# Substitutions in a nanobody designed against a RelE/ParE family toxin

The target was a RelE/ParE family toxin from a type II toxin-antitoxin system of Eubacteriales. The site spanned two helical stretches and neighbouring strands, mixing hydrophobic and charged side chains.

Target sequence: MRIKFKKTAVEDMRATERYIREQLNNPSAAAKLTRRVYDAIMLLEDNPFMGTELCSRYAVDTDIRFLVVAKQIVFYRVVGNEYVEVTRVLDGRQDYMALLF

Starting nanobody sequence: QVQLQESGGGLVQPGGSLRLSCAASGFDFLFARDSWVRQAPGEGREWVSDIFGLGSLFFYADSVKGRFTIARDNVKNTLYLLMDSLKSDDTAVYYCARLVLDEDGGHYDLSDHWGQGTQVTVSS

Predicted starting complex, target first:
């Protein structure tokens, strides 16, 4: 199954990478986290349903699933049997429910 | 659209050195995993080295560790492979490859791009 990223998801990952590299002055950690998140997302190509359904954890009507990677949460949807859409990649300590809806 | 062009191959004696270059056109390095892959005559493709992101994370196959160095100039969008202490079994066509996100109508698609290859021949 192909993997597509919404623009918001790419900007989420860019913002996190830039924060760690520039504000925390840690380019190695920024690269390692970005690679870990990317590698986890690539697993969805063959395992599109491996993420937890958001509706199983919260009382919301949605088809969003998520993966936890380090302290980041990858939010995605499976669109038909055609592709995975990564919608957001957010820090697990923020109010991500407010950002999703 | 990403296009990759390798250069710097040639004929070299054992123990010699070469620097391969891979010029890229088009640019998206946040998710760029750049690789060198080689193929000897009659053989399958063999992974040589990776560099990820802005260049602070890199890996080597055991067969080339200590002899080869991967590098990337993000300003020139150019990938390098510095090859030292070359051996006859390093003889191969060397390809660069880039795994990137390509924009496609409001989405970014994960895509793999390959160069045409450059020949490295190590013979006495």
């Amino acid at each position: 199954m192909r993997i597509k990223f919404k623009k918001t998801a790419v900007e989420d990952m860019r913002a996190t990478e830039r924060y760690i590299r520039e504000q925390l002055n840690n380019p190695s950690a920024a690269a390692k986290l970005t690679r870990r998140v990317y590698d986890a997302i690539m697993l969805l190509e063959d395992n599109p349903f491996m993420g937890t359904e958001l509706c199983s954890r919260y009382a919301v009507d949605t088809d969003i699933r998520f993966l936890v990677v380090a302290k980041q949460i990858v939010f995605y949807r499976v669109v038909g049997n055609e592709y995975v859409e990564v919608t957001r990649v957010l820090d697990g300590r923020q109010d991500y429910m407010a950002l999703l809806f | 659209q990403v296009q990759l062009q390798e250069s710097g191959g040639g004929l070299v004696q054992p123990g010699g050195s070469l620097r391969l270059s891979c010029a890229a056109s088009g640019f998206d390095f946040l998710f760029a995993r750049d690789s060198w892959v080689r193929q000897a005559p009659g053989e399958g493709r063999e992974w040589v080295s990776d560099i990820f992101g802005l260049g602070s994370l890199f890996f080597y196959a055991d067969s080339v560790k200590g002899r080869f160095t991967i590098a990337r100039d993000n300003v020139k969008n150019t990938l390098y492979l510095l090859m030292d202490s070359l051996k006859s079994d390093d003889t191969a066509v060397y390809y660069c490859a880039r795994l990137v996100l390509d924009e496609d109508g409001g989405h970014y698609d994960l895509s793999d791009h390959w160069g045409q290859g450059t020949q490295v021949t190590v013979s006495s």

Numbering was sequential along each chain. Of the binder's three recognition loops, CDR1 initially lay across the target helices, CDR2 mainly faced target Ala31 to Tyr38, and CDR3 paired with the strand at target Phe5. All structures and binding effects were computed estimates that await experimental confirmation.

## F29G, L30I, A32V and D112L

Our model suggested that these substitutions enhanced recognition of the target, and the variant became the running best. Binder Val32 packed against target Tyr38, where alanine had made no steady contact. Binder Ile30 only grazed target Arg14, whereas leucine had met Arg14 and Glu17, and positions 29 and 112 remained without steady contacts.

Elsewhere, binder Leu101 gained target Val10, binder Asp28 lost its salt bridge to target Arg14, and binder Phe31 lost target Met13 and Thr34. The new hydrophobic packing may have outweighed these losses, although no substitution was isolated.

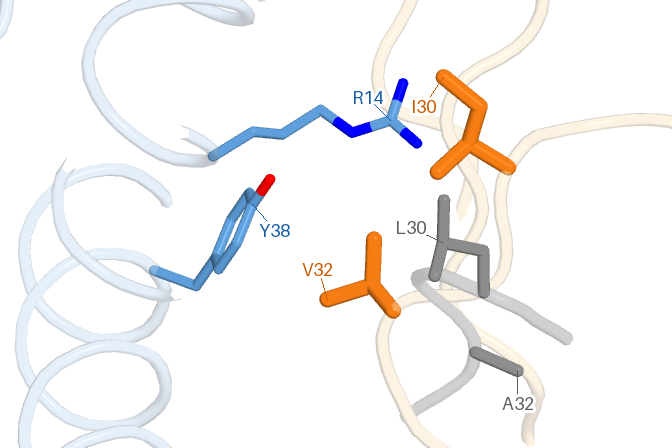
L30I and A32V near target Arg14 and Tyr38, with the old binder laid onto the new pose (old side chains gray, new ones orange, target residues blue). In every panel, a dashed line is a polar contact in that particular model; the text counts only contacts that most of the models share.

## L57V, F59Y and H107Q

When these substitutions were tried, modelled binding held about steady, and the running best was kept. Binder Val57 added target Pro27 to its Ala31 contact, while binder Tyr59 kept target Arg35 but lost Lys32. Binder Gln107 preserved histidine's hydrogen bond to target Glu85, but its packing shrank from Lys4, Phe5, Lys6 and Glu85 to Lys4 alone. These changes were presumably minor or offsetting.

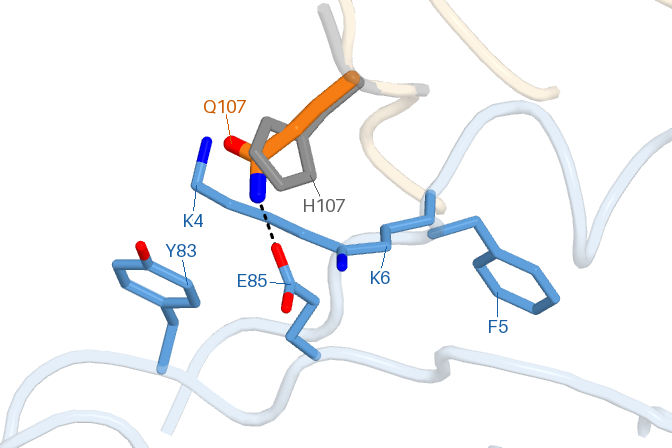
H107Q beside target Lys4, Phe5, Lys6, Tyr83 and Glu85.

## V32G

V32G underperformed the running best in the predictions and was discarded. Binder Val32 had rested against target Tyr38, whereas glycine made no lasting contact. This suggested that a small hydrophobic side chain against the aromatic ring was useful, although glycine may also have loosened the loop.

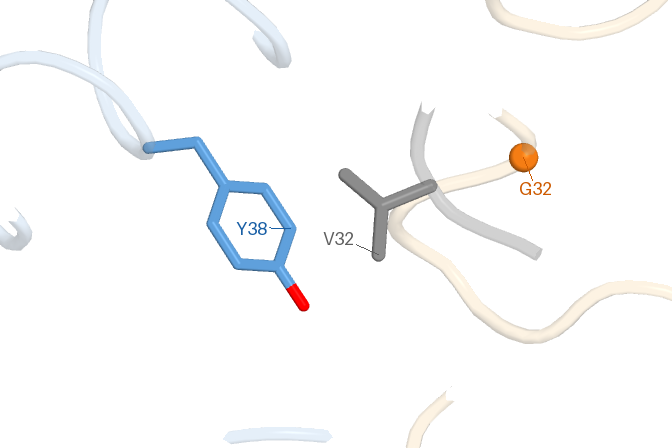
V32G beside target Tyr38.

## F59I, L101D, G105E and D109S

The predicted effect of this set on binding, judged against the running best, was a large reduction. The variant could not be placed reliably on the target. Previously, binder Phe59 had packed against target Lys32 and Arg35, and binder Leu101 against target Phe5 and Val10. Binder Gly105 had brushed target Lys7, and binder Asp109 had formed a salt bridge with target Lys4. Placing aspartate against a hydrophobic patch was one plausible cost among several.

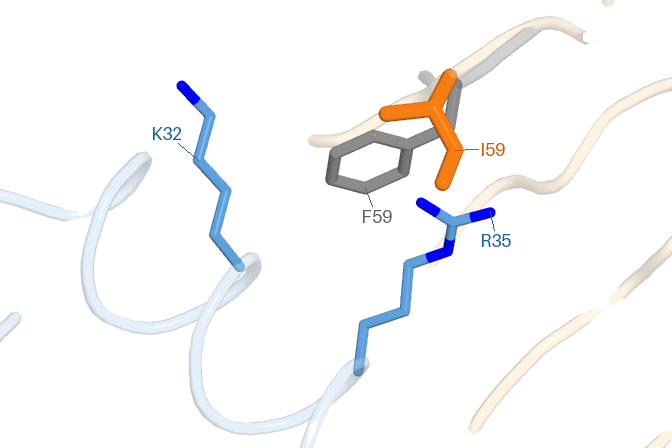
F59I near target Lys32 and Arg35, with the variant laid onto the earlier design's pose.

## L101V

Our model suggested that L101V severely hindered recognition of the target. Binder Leu101 had contacted target Phe5 and Val10, and no dependable pose emerged with valine. Valine is also hydrophobic, but it is shorter and branches nearer the backbone, so the position probably required leucine's reach or shape.

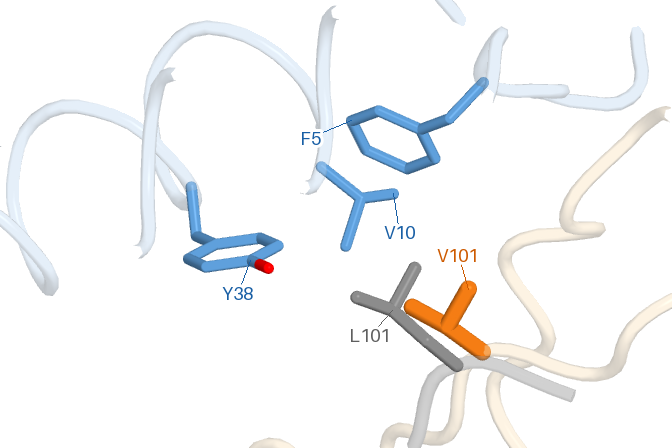
L101V near target Phe5, Val10 and Tyr38.

## R33Y, Y108F, L110F and L112F

With these substitutions, modelled binding dropped below that of the running best. Binder Tyr33 merely grazed target Met42, giving up arginine's salt bridge to target Asp39 while relieving its proximity to the like-charged Arg35. Binder Phe108 retained tyrosine's contacts. Binder Phe110 added target Met42 but lost a backbone hydrogen bond to target Ile3, and position 112 still had no steady partner.

Binder Leu57 and Leu101 gained target Lys32 and Tyr38, respectively. The lost polar interactions may have mattered more than the added packing.

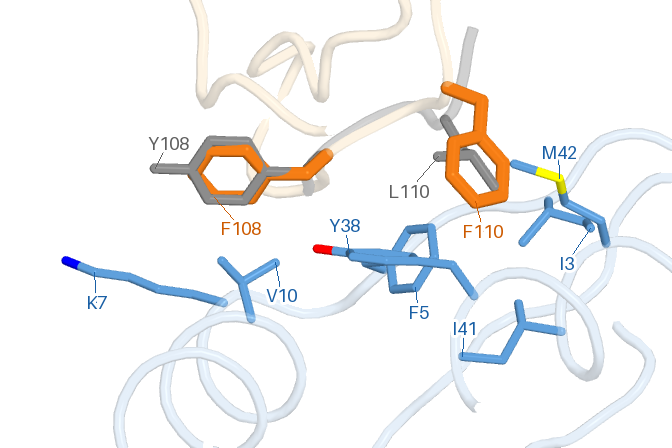
L110F and Y108F among target Ile3, Phe5, Lys7, Val10, Tyr38 and Met42.

## Y108A

Set against the running best, Y108A was predicted to underperform. Binder Ala108 kept the backbone hydrogen bond to target Phe5 but lost the ring's packing against target Lys7 and Val10. A new contact between binder Phe59 and target Ala31 evidently did not compensate. The aromatic side chain therefore appeared to contribute beyond the strand pairing.

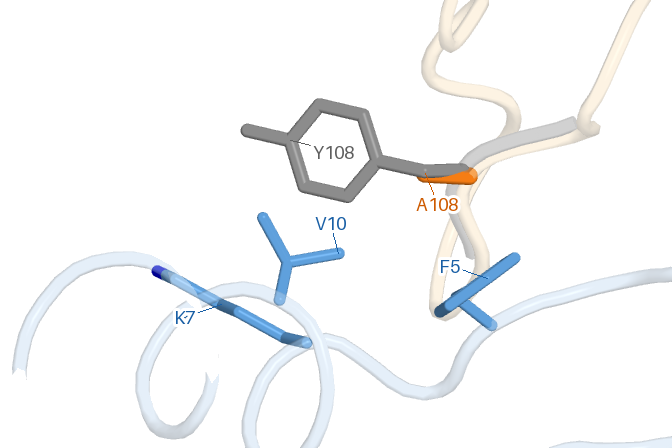
Y108A beside target Phe5, Lys7 and Val10.

## F52Y, L57Y, L110I and L112F

The computed effect of this set on binding was roughly neutral, leaving the running best unchanged. Binder Tyr52 added target Thr34 to its Arg35 contact, and binder Tyr57 extended from target Ala31 to Pro27 and Ser28. Binder Ile110 kept target Phe5 and gained Met42, but lost Tyr38 and Ile3, including the backbone hydrogen bond. Binder Leu99 lost target Met42, and Phe112 found no steady partner. Gains in CDR2 may have balanced losses in CDR3.

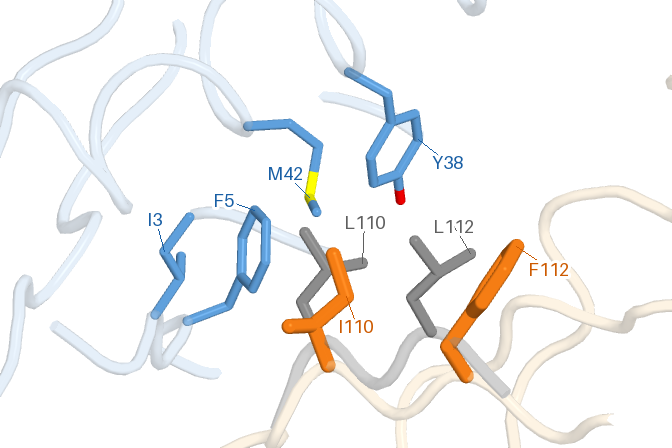
L110I and L112F, shown with target Ile3, Phe5, Tyr38 and Met42.

## F52M

Our model suggested that F52M enhanced recognition of the target, and it was carried forward. Binder Met52 packed against target Thr34 and Arg35, where phenylalanine had met only Arg35. Binder Phe59 also gained target Ala31, and binder Leu101 gained target Tyr38. Tyrosine had likewise reached Thr34, in a set with no net benefit, so methionine's flexibility may have mattered by letting neighbouring residues settle closer.

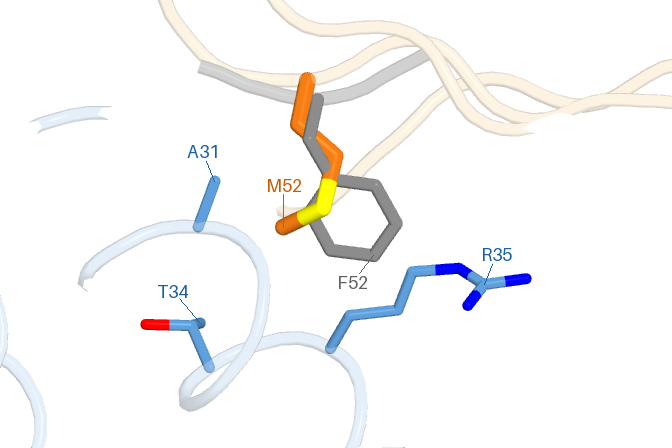
F52M beside target Ala31, Thr34 and Arg35.

## H107V

When H107V was tried, predicted binding stayed about level, and histidine was retained. Binder Val107 only skimmed target Phe5, losing the packing against target Lys4, Lys6 and Glu85 and the hydrogen bond to Glu85. Salt bridges from binder Glu103 to target Lys7 and from binder Asp104 to target Lys4 also disappeared. The contacts did not explain why so much loss cost so little.

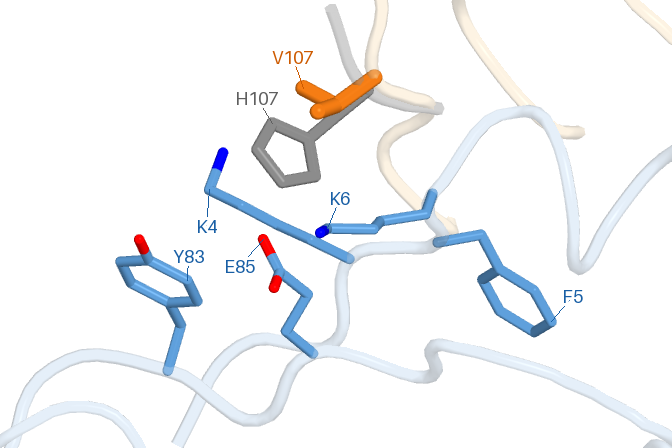
H107V near target Lys4, Phe5, Lys6, Tyr83 and Glu85.

## V32D, R33F and M52E

This set fell far short of the running best in predicted binding, and its placement on the target was uncertain. Carboxylates replaced binder Val32, which had met target Tyr38, and binder Met52, which had met target Thr34 and Arg35. Binder Phe33 could not preserve the salt bridge to target Asp39. Charged groups are costly to strip of water, so burying them may have compounded that loss.

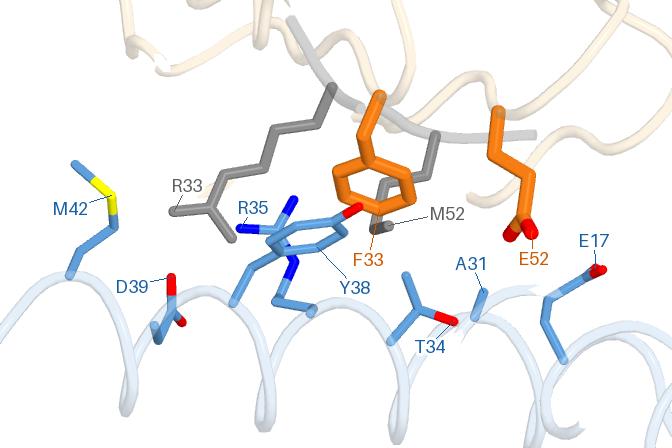
R33F and M52E, shown with target Thr34, Arg35, Tyr38, Asp39 and Met42.

## G55S, S56G and L57W

The predicted effect of these substitutions on binding was an improvement, and the variant became the running best. Binder Trp57 covered target Pro27, Ser28 and Ala31, where leucine had reached only Pro27 and Ala31. Binder positions 55 and 56 made no steady contacts before or after. The broad indole may have suited these small target residues. However, tyrosine had made the same contacts in a neutral set, and moving the glycine could also have helped the loop turn.

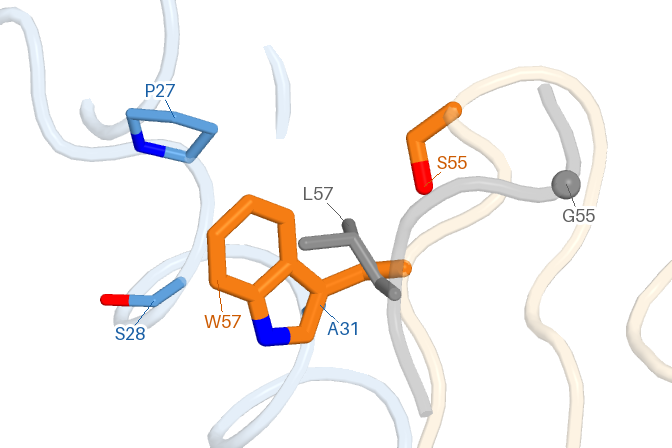
L57W and G55S, shown with target Pro27, Ser28 and Ala31.

## R33L, L99Q, L101I and E103D

Our model suggested that this set greatly hindered recognition, and it yielded no trustworthy pose. In the running best, binder Arg33 and Glu103 formed salt bridges with target Asp39 and Lys7, respectively. Binder Leu99 met target Met42, and binder Leu101 met target Phe5, Val10 and Tyr38. Isoleucine shares valine's branching, recalling L101V, but the lost positive charge, polar glutamine or shortened acid could also have contributed.

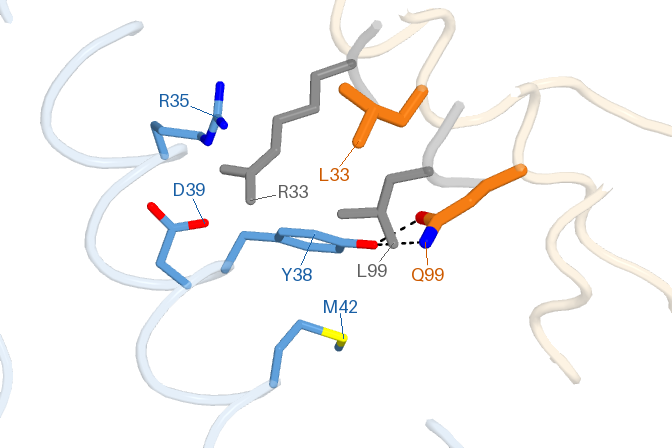
R33L and L99Q near target Arg35, Tyr38, Asp39 and Met42.

## I30L, R33W, Y108R and L110V

With these substitutions, modelled binding dropped steeply, and the new contacts could not be assigned. Binder Ile30 had only lightly touched target Val10 and Arg14. The other replaced residues had held the salt bridge to target Asp39 and the strand pairing and packing around target Ile3 and Phe5. Binder Arg108 may also have been repelled by target Lys7, although no single cause was isolated.

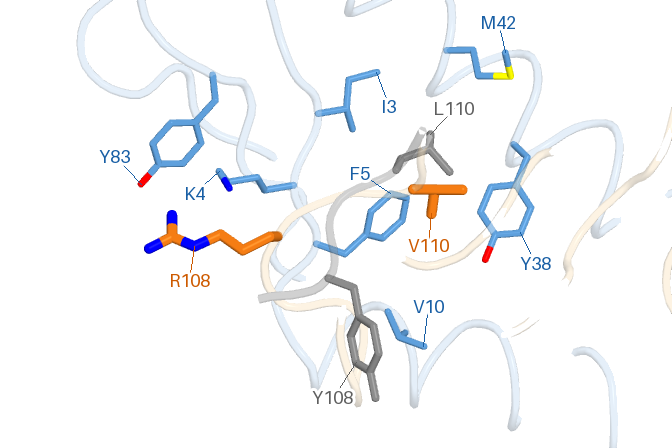
L110V and Y108R near target Ile3, Lys4, Phe5, Val10 and Tyr38, with the variant laid onto the earlier design's pose.

## D50E, M52W, F59Q and H107W

In the predictions, this set underperformed the running best by a wide margin. Binder Glu50 lost aspartate's salt bridge to target Arg35, and binder Gln59 lost phenylalanine's packing along target Ala31, Lys32 and Arg35. Both now only grazed Arg35. Binder Trp52 kept Arg35 but exchanged target Thr34 for Tyr38. Binder Trp107 retained only target Lys6, and binder Leu110 stopped packing against target Ile3. Disruption around target Arg35 was a plausible contributor, as was the added bulk.

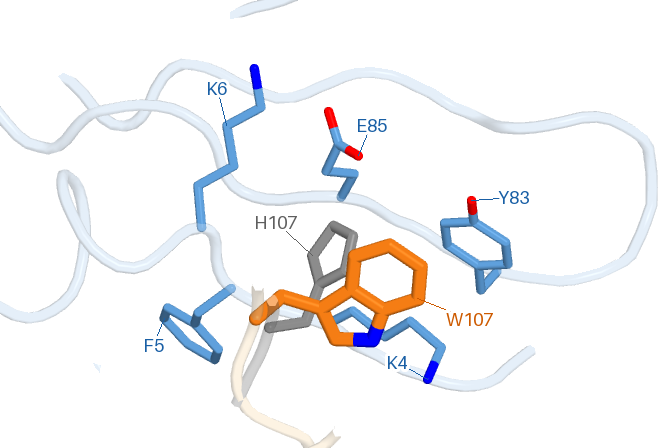
H107W beside target Lys4, Phe5, Lys6, Tyr83 and Glu85.

## H107T

Judged against the running best, the computed effect of H107T on binding was about neutral, and it was not adopted. Binder Thr107 made only glancing contact with target Lys4, Phe5 and Glu85, and lacked histidine's hydrogen bond. Together with the glutamine and valine variants, this suggested that histidine's extensive contacts contributed little overall.

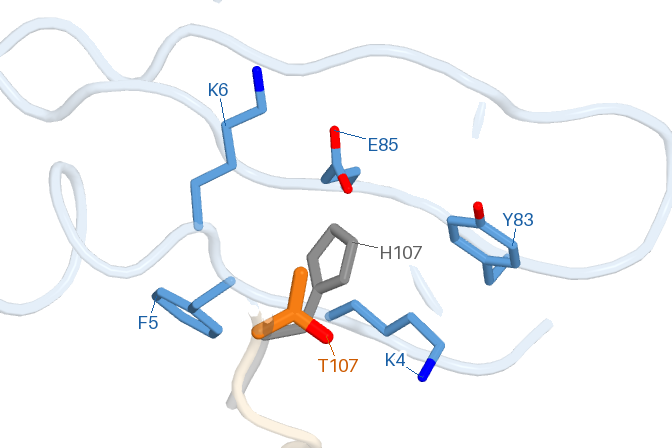
H107T near target Lys4, Phe5, Lys6, Tyr83 and Glu85.

## The resulting design and the target's preferences

The best design overall carried F29G, L30I, A32V, F52M, G55S, S56G, L57W and D112L. It was predicted to bind far better than the starting nanobody, through a confidently modelled interface.

Final sequence: QVQLQESGGGLVQPGGSLRLSCAASGFDGIFVRDSWVRQAPGEGREWVSDIMGLSGWFFYADSVKGRFTIARDNVKNTLYLLMDSLKSDDTAVYYCARLVLDEDGGHYDLSLHWGQGTQVTVSS

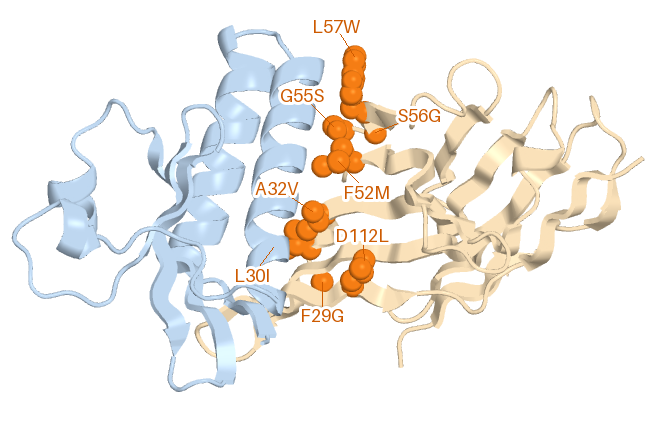
The whole final complex, with the target pale blue, the binder pale orange and side chains that differ from the start as orange spheres.

The predictions favored a CDR3 that paired its backbone with target Ile3 and Phe5 while covering the hydrophobic surface around Phe5, Val10 and Tyr38. Single substitutions supported leucine at binder position 101, an aromatic ring at 108, a small hydrophobic side chain at 32 and flexible methionine at 52.

Evidence from combined substitutions was less direct. It favored keeping binder Leu110 at the target strand, Leu99 against target Met42, Trp57 over target Pro27 to Ala31, and an aromatic residue at 59. Complementary charges surrounded this packing: binder Arg33 with target Asp39, binder Asp50 with target Arg35, and acidic CDR3 residues with target Lys4 and Lys7. Binder position 107 tolerated glutamine, valine and threonine.

The predictions argued against trimming the side chains at binder positions 32, 101 and 108. More tentatively, they disfavored placing charges at packing positions, replacing binder Arg33, and disturbing the residues around target Arg35.